Editing an antibody Fv against inositol monophosphatase

The target was inositol monophosphatase from Pseudomonadota: MFIAQRKGDASCNGVGLNASAKTELKAAVVGSAISPLAQVSQEQQDEALSLIRSVARSVFVVRPMAAASLQLAYVSAGRLDAYADVGQDAVDWFAGALLVREASGLVTDLRGGEVGWTGDGILAGGGAIQPALWAAITTN

The starting Fv, its heavy (HC) and light (LC) chains each numbered sequentially, was: VH: QVQLVQSGAEVKKPGASVKVSCKASGYTSRLSDFHWVRQAPGQGLEWMGRIYRNNTYIKYAPRLQDRVTMTRDTSTSTVYMELSSLRSEDTAVYYCARSKLALIDYWGQGTTVTVSS VL: DVVMTQSPLSLPVTLGQPASISCKSSQSDVLSNGKTFLNWFQQRPGQSPRRLIYWVEERDSGVPDRFSGSGSGTDFTLKISRVEAEDVGVYYCMQSGHGLDTFGQGTRLEIK

This is the structural model for those sequences.
């Protein structure tokens, strides 16, 4: 059962929060996103599904959920171990990326670079999980 | 297995353009990127750029960005590199390469482009 | 913008002896997640390049264990513990961690 509390509002910042300290990728709960075909092309949805398949091969479970900002807040609080998204909504990610970094988490795009306007997605997570997940999806 | 099959050798005159194709066969993730790398005779490898998955974002090497164009036709699993305003120093073998996200793992057989008058 | 400098550029080696190839980056290759996109490729005469090592030290599938990679920051090394005849070719390092991909100049390994 999903218990949806409104955690991750403006009071949920990196001060007093810590990203996941989990080290084992096979135990990780990872968020992602799948937009409905009413909002994105089939090709864009296929890209999201490809990312989810790669993540799912390496982690305990993938839980695609609602807004990216909420999932990134959960990463900063240690409620999700990581968040991975292939989309191009960098504006929606910047605040969440800051929260994760302030919580001692790591944030890159899917190619190990900085999240920005390039359309390279986002990978945010705890200090051990993020690089392990990134390595897994680049080799799967 | 992924295989990258490139178009055949080309001979061009200075000032012309060349367009090299690279067809991916076998399983290729929608997260695959494609790179172009060239090698002049007796010289090392020079990265020319990469084209992302189905996104339109393309990154070119700064030295070449004014003359190189890369495109992707997802319906045929083919990527293209076009180099314009050819010079004799553009004589090289042109390779395509695949990476999953950023980690190159497969190379095409190469396409020889000769620029001579 | 990132320059990758290999040394030596020519490396004659006696069969069965070790070989060592240096690769230096003009900027740190460590990504913000602590990983380093530093790869090594081998190009045998007349062939396309093939990957030997990725992420500084990880051997690719089918690569013999006599090949090893090491390094951190800006300084990286490829070692061959015992050179064999099939190892003849050119070795390239490559970095991918700064938005652009850059190869080193290559090191030609030859049997003397």
């Amino acid at each position: 059962m999903f218990i949806a509390q409104r955690k991750g509002d403006a009071s949920c910042n990196g001060v007093g929060l810590n990203a996941s300290a989990k080290t084992e990728l096979k135990a990780a709960v990872v968020g992602s996103a799948i937009s409905p075909l009413a909002q994105v092309s089939q090709e864009q949805q296929d890209e999201a599904l490809s990312l989810i398949r790669s993540v799912a091969r390496s982690v305990f479970v993938v839980r695609p959920m609602a807004a990216a900002s909420l999932q990134l807040a959960y990463v900063s609080a240690g409620r999700l171990d990581a968040y991975a998204d292939v989309g191009q909504d960098a504006v929606d990610w910047f605040a969440g990326a800051l929260l994760v970094r302030e919580a001692s988490g790591l944030v890159t795009d899917l190619r190990g670079g900085e999240v920005g306007w390039t359309g390279d997605g986002i990978l945010a997570g705890g200090g051990a999980i993020q690089p392990a997940l990134w390595a897994a999806i680049t080799t799967n | 297995q992924v295989q990258l099959v490139q178009s055949g050798a080309e001979v061009k005159k200075p000032g012309a353009s060349v367009k090299v194709s690279c067809k991916a066969s076998g399983y290729t993730s929608r997260l695959s990127d494609f790179h172009w790398v060239r090698q002049a005779p007796g010289q090392g490898l020079e990265w020319m750029g990469r084209i992302y998955r189905n996104n339109t974002y393309i990154k070119y090497a700064p030295r070449l960005q004014d003359r190189v164009t890369m495109t992707r036709d997802t319906s045929t699993s083919t990527v293209y590199m076009e180099l314009s305003s050819l010079r004799s120093e553009d004589t090289a073998v042109y390779y395509c390469a695949r990476s999953k996200l950023a980690l190159i793992d497969y190379w095409g057989q190469g396409t020889t482009v000769t620029v001579s008058s | 913008d990132v320059v990758m400098t290999q040394s030596p550029l020519s490396l004659p080696v006696t069969l069965g002896q070790p070989a060592s190839i240096s690769c230096k980056s003009s900027q740190s290759d460590v990504l913000s997640n602590g990983k380093t996109f530093l790869n090594w490729f081998q190009q045998r005469p007349g062939q396309s390049p093939r990957r030997l090592i990725y992420w500084v030290e990880e051997r690719d599938s089918g690569v013999p264990d006599r090949f090893s990679g090491s390094g951190s920051g800006t300084d990286f090394t490829l070692k061959i513990s015992r050179v064999e005849a099939e190892d003849v070719g050119v070795y390239y390092c490559m970095q991918s961690g700064h938005g652009l991909d850059t190869f080193g100049q290559g090191t030609r390994l030859e049997i003397k």

All structures and effects on binding were computed with a model, and none was measured.

The first variant combined HC Y57N with HC A102T, and its predicted binding was stronger than that of the starting design. HC Y57, in CDR-H2, had only grazed target T118 and D120, and the asparagine made no lasting contact. In CDR-H3, the threonine lay against target R111 as the alanine had, while nearby HC K100 gained a hydrogen bond to the backbone of target I137. A beta-branched residue may have helped set the loop, but either edit could have been responsible. Both were carried forward in the new incumbent.

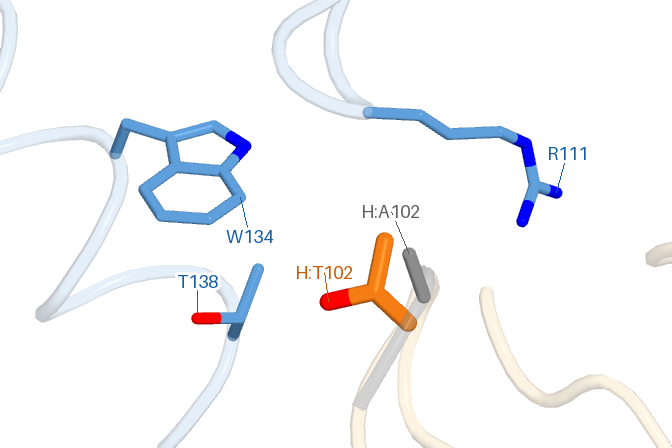
HC A102T is shown with target R111, W134 and T138, the old side chain in gray, the new one in orange and the target residues in blue. The close-ups each come from a single predicted structure, whose polar contacts are dashed; the text follows the consensus of the predictions, so the two can differ.

In terms of predicted binding, HC Y52W with HC R53S was a step backward from the incumbent. In CDR-H2, the tryptophan kept the tyrosine's contact with target R111 and also reached D120. The serine still hydrogen-bonded to target E47, but gave up the arginine's salt bridge to it and a hydrogen bond to the backbone of target G119. Losing that charge pair may have outweighed the larger ring.

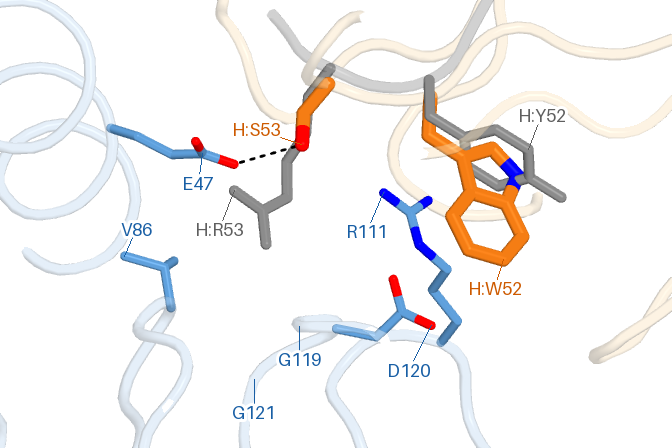
HC R53S and HC Y52W are shown with target E47, R111, G119 and D120.

What LC N33F and LC W55Y produced together was weaker predicted binding. Where the CDR-L1 asparagine had made only glancing contact, phenylalanine covered a broad patch including target T108, L123, P131 and W134. In CDR-L2, tyrosine kept target W134 and hydrogen-bonded to T138, but lost the tryptophan's packing against A135 and T139. The smaller ring may have been the cost, although the edits were not separated.

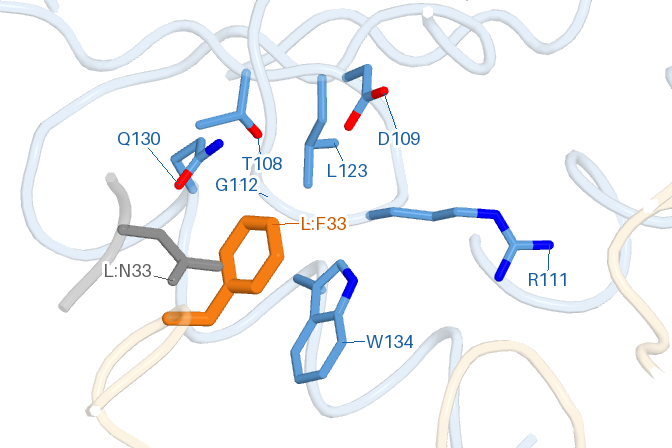
LC N33F is shown among target T108, R111, L123, Q130 and W134.

With HC R53H and LC L31Q, predicted affinity was diminished relative to the incumbent. Histidine, shorter than arginine and mostly neutral, lost the salt bridge to target E47 and only brushed Q88 and R111. The glutamine in CDR-L1 hardly reached target G112, against which the leucine had rested. Both sites loosened, so either could have contributed.

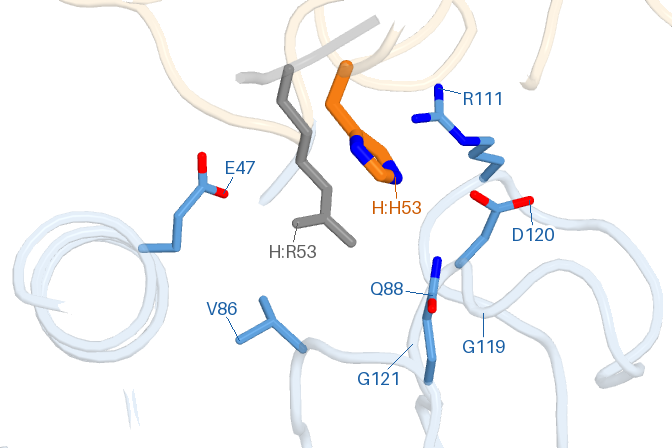
HC R53H is shown with target E47, Q88, R111 and G119.

The next variant paired HC R53H with HC L101Y, and its modelled binding was far weaker than the incumbent's. The histidine hydrogen-bonded to target R111 but again lacked the bridge to E47. In CDR-H3, tyrosine retained the leucine's packing against target L110 and R111, exchanged T138 for I137, and lost the hydrogen bond from its own backbone to R111. The steeper fall than in the previous variant suggested that a large polar ring fitted this site poorly.

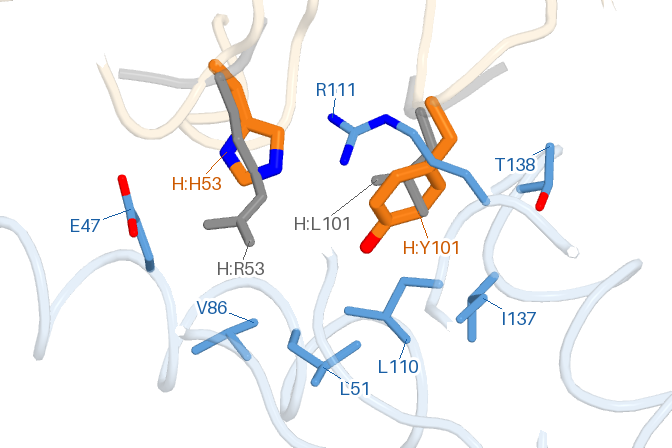
HC L101Y and HC R53H are shown with target E47, L110, R111, I137 and T138.

For predicted binding, HC N54S was neither a gain nor a loss. The CDR-H2 asparagine had lain against target E43 and E47 and hydrogen-bonded to the latter, whereas the shorter serine scarcely reached E47. That bond was apparently worth little, perhaps because water could replace it. The incumbent stayed.

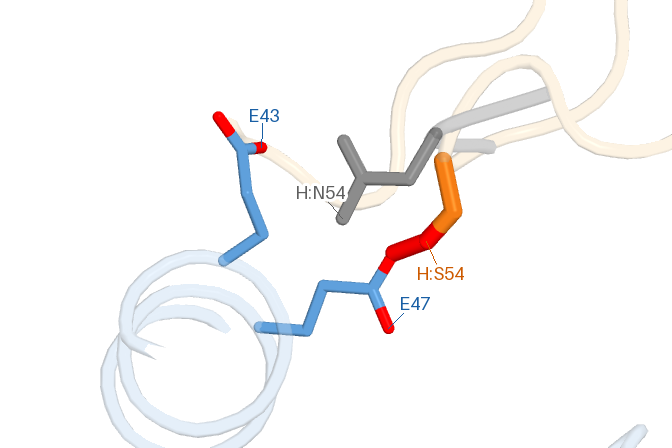
HC N54S is shown beside target E43 and E47.

HC D33S gave weaker predicted binding. The CDR-H1 aspartate had formed a salt bridge with target R111, and serine offered only a hydrogen bond. New contacts elsewhere, including a hydrogen bond from HC N57 to target D120, did not compensate. Since this edit came alone, it was good evidence that the target arginine favored a negatively charged partner here.

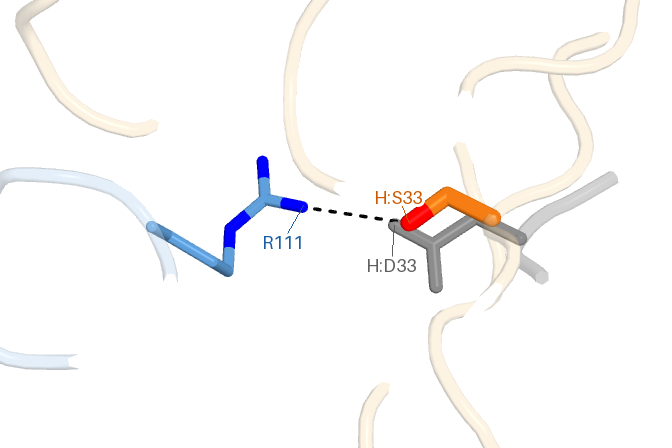
HC D33S is shown beside target R111.

With HC Y27A and HC R30D, both in CDR-H1, predicted affinity was retained. Alanine gave up the tyrosine's contact with target R53. Aspartate replaced a salt bridge to target D46 with a close approach of like charges, although it still touched E47 and hydrogen-bonded to S50. The contacts did not readily explain such tolerance, unless packing gained elsewhere offset the losses. Neither edit was kept.

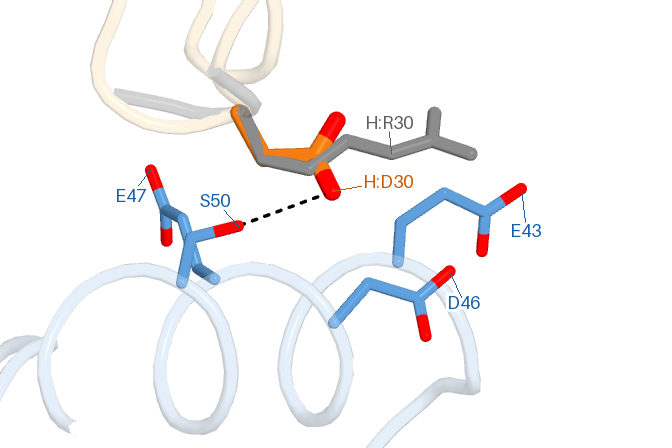
HC R30D is shown with target E43, D46, E47 and S50.

The variant carrying HC K100Y and LC L31T was predicted to bind far more weakly than the incumbent. The CDR-H3 lysine had hydrogen-bonded to target S54 and the backbones of I137 and N140; tyrosine lay against I137, T138 and N140 without those bonds. The LC threonine lost the leucine's hold on target G112. A bulky ring may have been hard to accommodate at HC 100, but its share of the loss was not isolated.

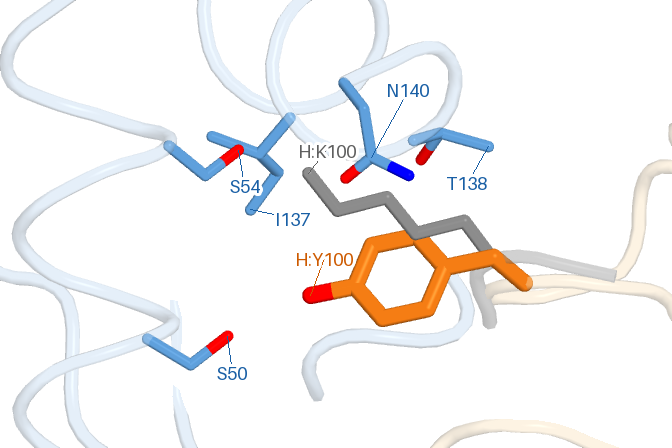
HC K100Y is shown with target S54, I137, T138 and N140.

In predicted binding, HC L101K was a large step backward. Leucine had nestled against target L110, R111 and T138, with its backbone hydrogen-bonded to R111. The lysine could not be placed reliably, so there were no new contacts to interpret. A plausible reading was that a positive charge suited neither the nonpolar surface of target L110 nor the adjacent arginine.

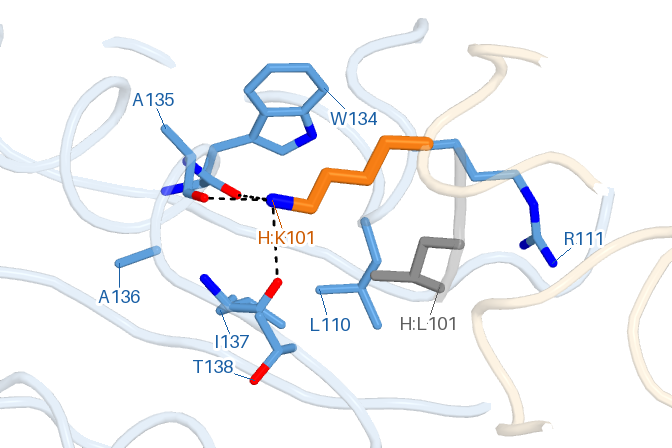
HC L101K is shown with target L110, R111, I137 and T138.

What LC S32L produced was tighter predicted binding. The CDR-L1 serine had only skimmed target G112 and E114. Leucine settled against target G113 and E114, and a backbone-to-backbone hydrogen bond formed with G112. Its neighbors also engaged, LC L31 with target W134 and LC N33 with target P131. The larger nonpolar side chain probably helped seat CDR-L1 on this target loop, whose glycines left the main chain accessible. This variant became the incumbent.

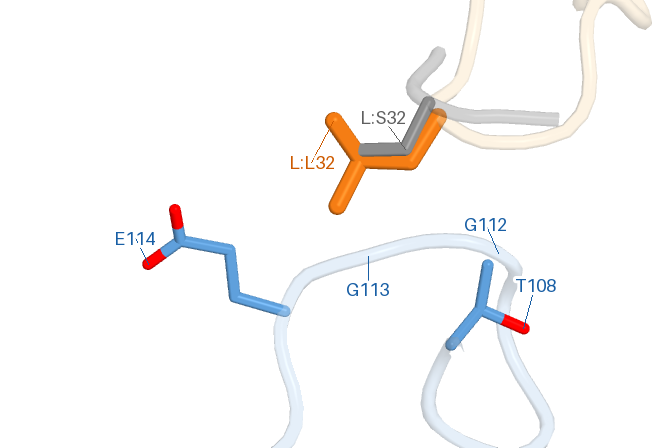
LC S32L is shown with target T108, G112, G113 and E114.

With LC F37L, predicted affinity improved over that incumbent. Both side chains, in CDR-L1, lay against target W134, so the differences appeared around them: LC N33 now reached W134 too, HC L103 took over from HC L101 against target T138, and HC R30 met target S50. The smaller leucine may have let the surrounding loops fit more closely around the tryptophan. The edit was carried forward.

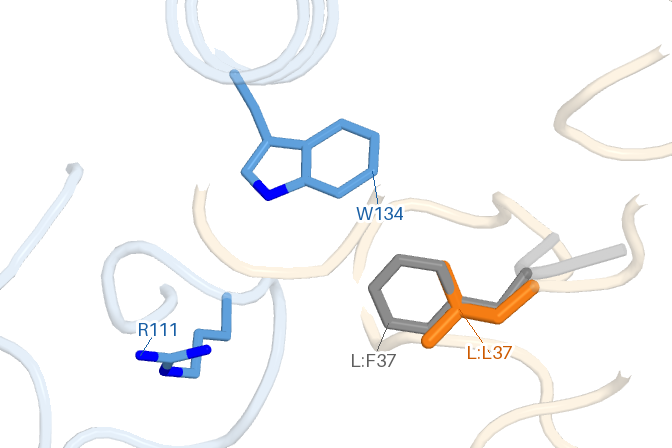
LC F37L is shown with target R111 and W134.

The LC L31N variant had modelled binding on par with the incumbent's. Asparagine preserved the leucine's contact with target G112 but lost W134, while several HC contacts rearranged. Packing against the tryptophan from this position therefore seemed dispensable, perhaps because other LC residues already covered it. The leucine stayed.

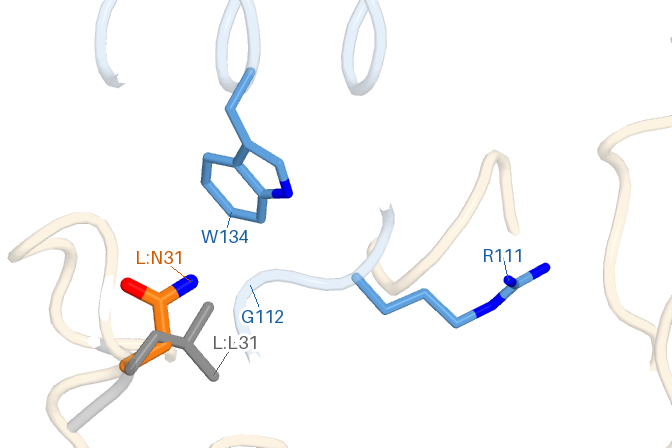
LC L31N is shown with target R111, G112 and W134.

As for HC R30A, it neither helped nor hurt predicted binding. Alanine lost the salt bridge to target D46 and the packing against S50, but still touched D46 and E47 and kept the hydrogen bond from its own backbone to S50. As the earlier aspartate had suggested, the positive charge appeared to add little. The edit was not adopted.

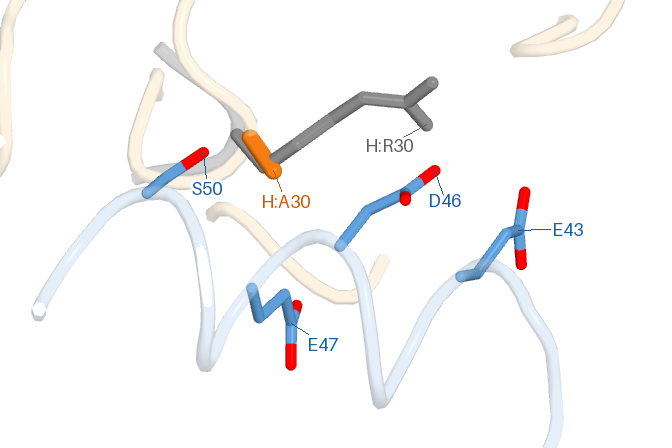
HC R30A is shown beside target E43, D46, E47 and S50.

HC R30K left predicted binding essentially unaltered. Lysine formed its salt bridge with target E43 instead of D46, while maintaining contact with D46 and E47 and the backbone hydrogen bond to S50. This acidic helix offered alternative partners, with no evident advantage to either, and the incumbent stood.

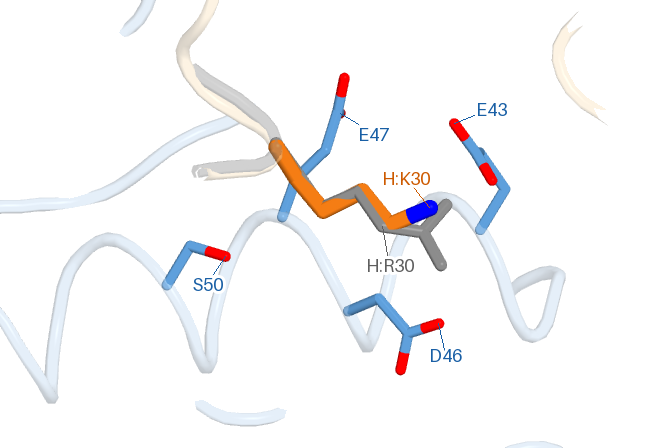
HC R30K is shown with target E43, D46, E47 and S50.

With HC K100T, predicted affinity was retained. Threonine lost the lysine's hydrogen bonds to target S54, I137 and N140 and simply rested against T138. Those bonds thus seemed unnecessary, and the earlier drop with HC K100Y more likely reflected the ring's bulk, the accompanying LC L31T, or both. The lysine remained.

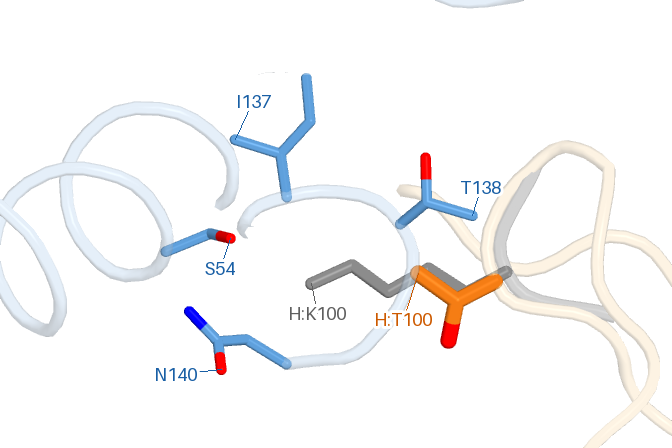
HC K100T is shown among target S54, I137, T138 and N140.

The HC R30Q variant was predicted to bind about as well as the incumbent. Glutamine lay along target D46, E47 and S50 as arginine had, but without the salt bridge or the backbone hydrogen bond to S50. Neither interaction appeared essential, and the edit was not kept.

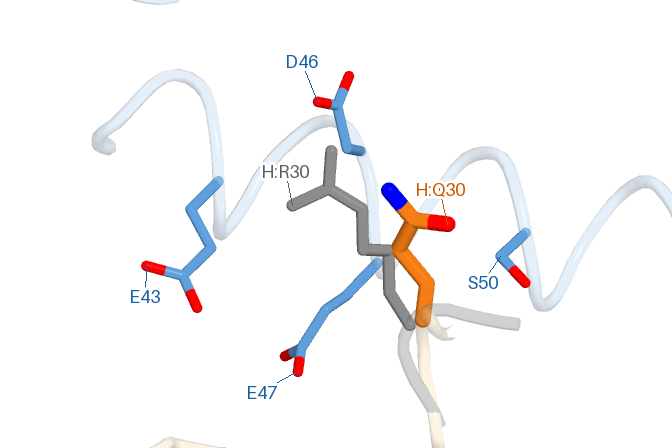
HC R30Q is shown alongside target E43, D46, E47 and S50.

The best design overall carried HC Y57N, HC A102T, LC S32L and LC F37L. Its interface was modelled with confidence, and it was predicted to bind far better than the starting Fv.

Its sequence was: VH: QVQLVQSGAEVKKPGASVKVSCKASGYTSRLSDFHWVRQAPGQGLEWMGRIYRNNTNIKYAPRLQDRVTMTRDTSTSTVYMELSSLRSEDTAVYYCARSKLTLIDYWGQGTTVTVSS VL: DVVMTQSPLSLPVTLGQPASISCKSSQSDVLLNGKTLLNWFQQRPGQSPRRLIYWVEERDSGVPDRFSGSGSGTDFTLKISRVEAEDVGVYYCMQSGHGLDTFGQGTRLEIK

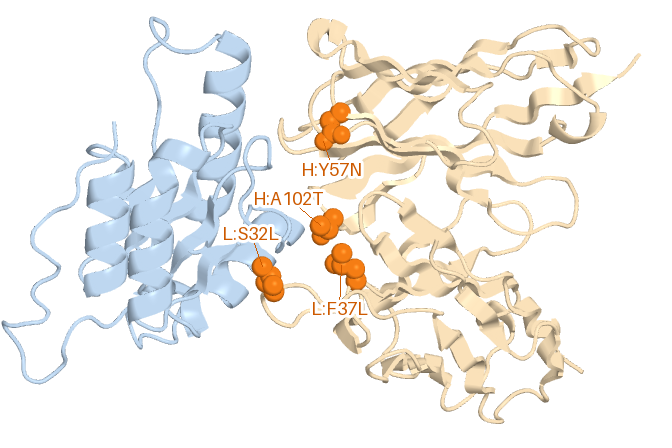
The whole final complex is shown with the target in pale blue, the binder in pale orange and the side chains that differ from the start as orange spheres.

Taken together, the predictions favored a binder that held the target's L110 to E114 loop and the helix bearing W134. On the heavy chain, the clearest preferences were an acidic residue at HC 33, paired with target R111, and an aliphatic leucine at HC 101, against target L110. Arginine at HC 53, bridging to target E47, also appeared valuable, though it was never replaced alone. Asparagine at HC 57 and threonine at HC 102 were favored as a pair. On the light chain, the predictions preferred leucine at LC 32, against the target's glycine-containing loop, and leucine over phenylalanine at LC 37, against target W134. Tryptophan at LC 55 had more tentative support.

The predictions were largely indifferent to the side chains tried at HC 30, and tolerated serine at HC 54, threonine at HC 100 and asparagine at LC 31, so not every salt bridge or hydrogen bond needed preserving. They argued against a positive charge at HC 101 and against removing the charge at HC 33. On the less direct evidence of paired edits, they also disfavored adding aromatic bulk at HC 100, HC 101 or LC 33, even where it brought new contacts.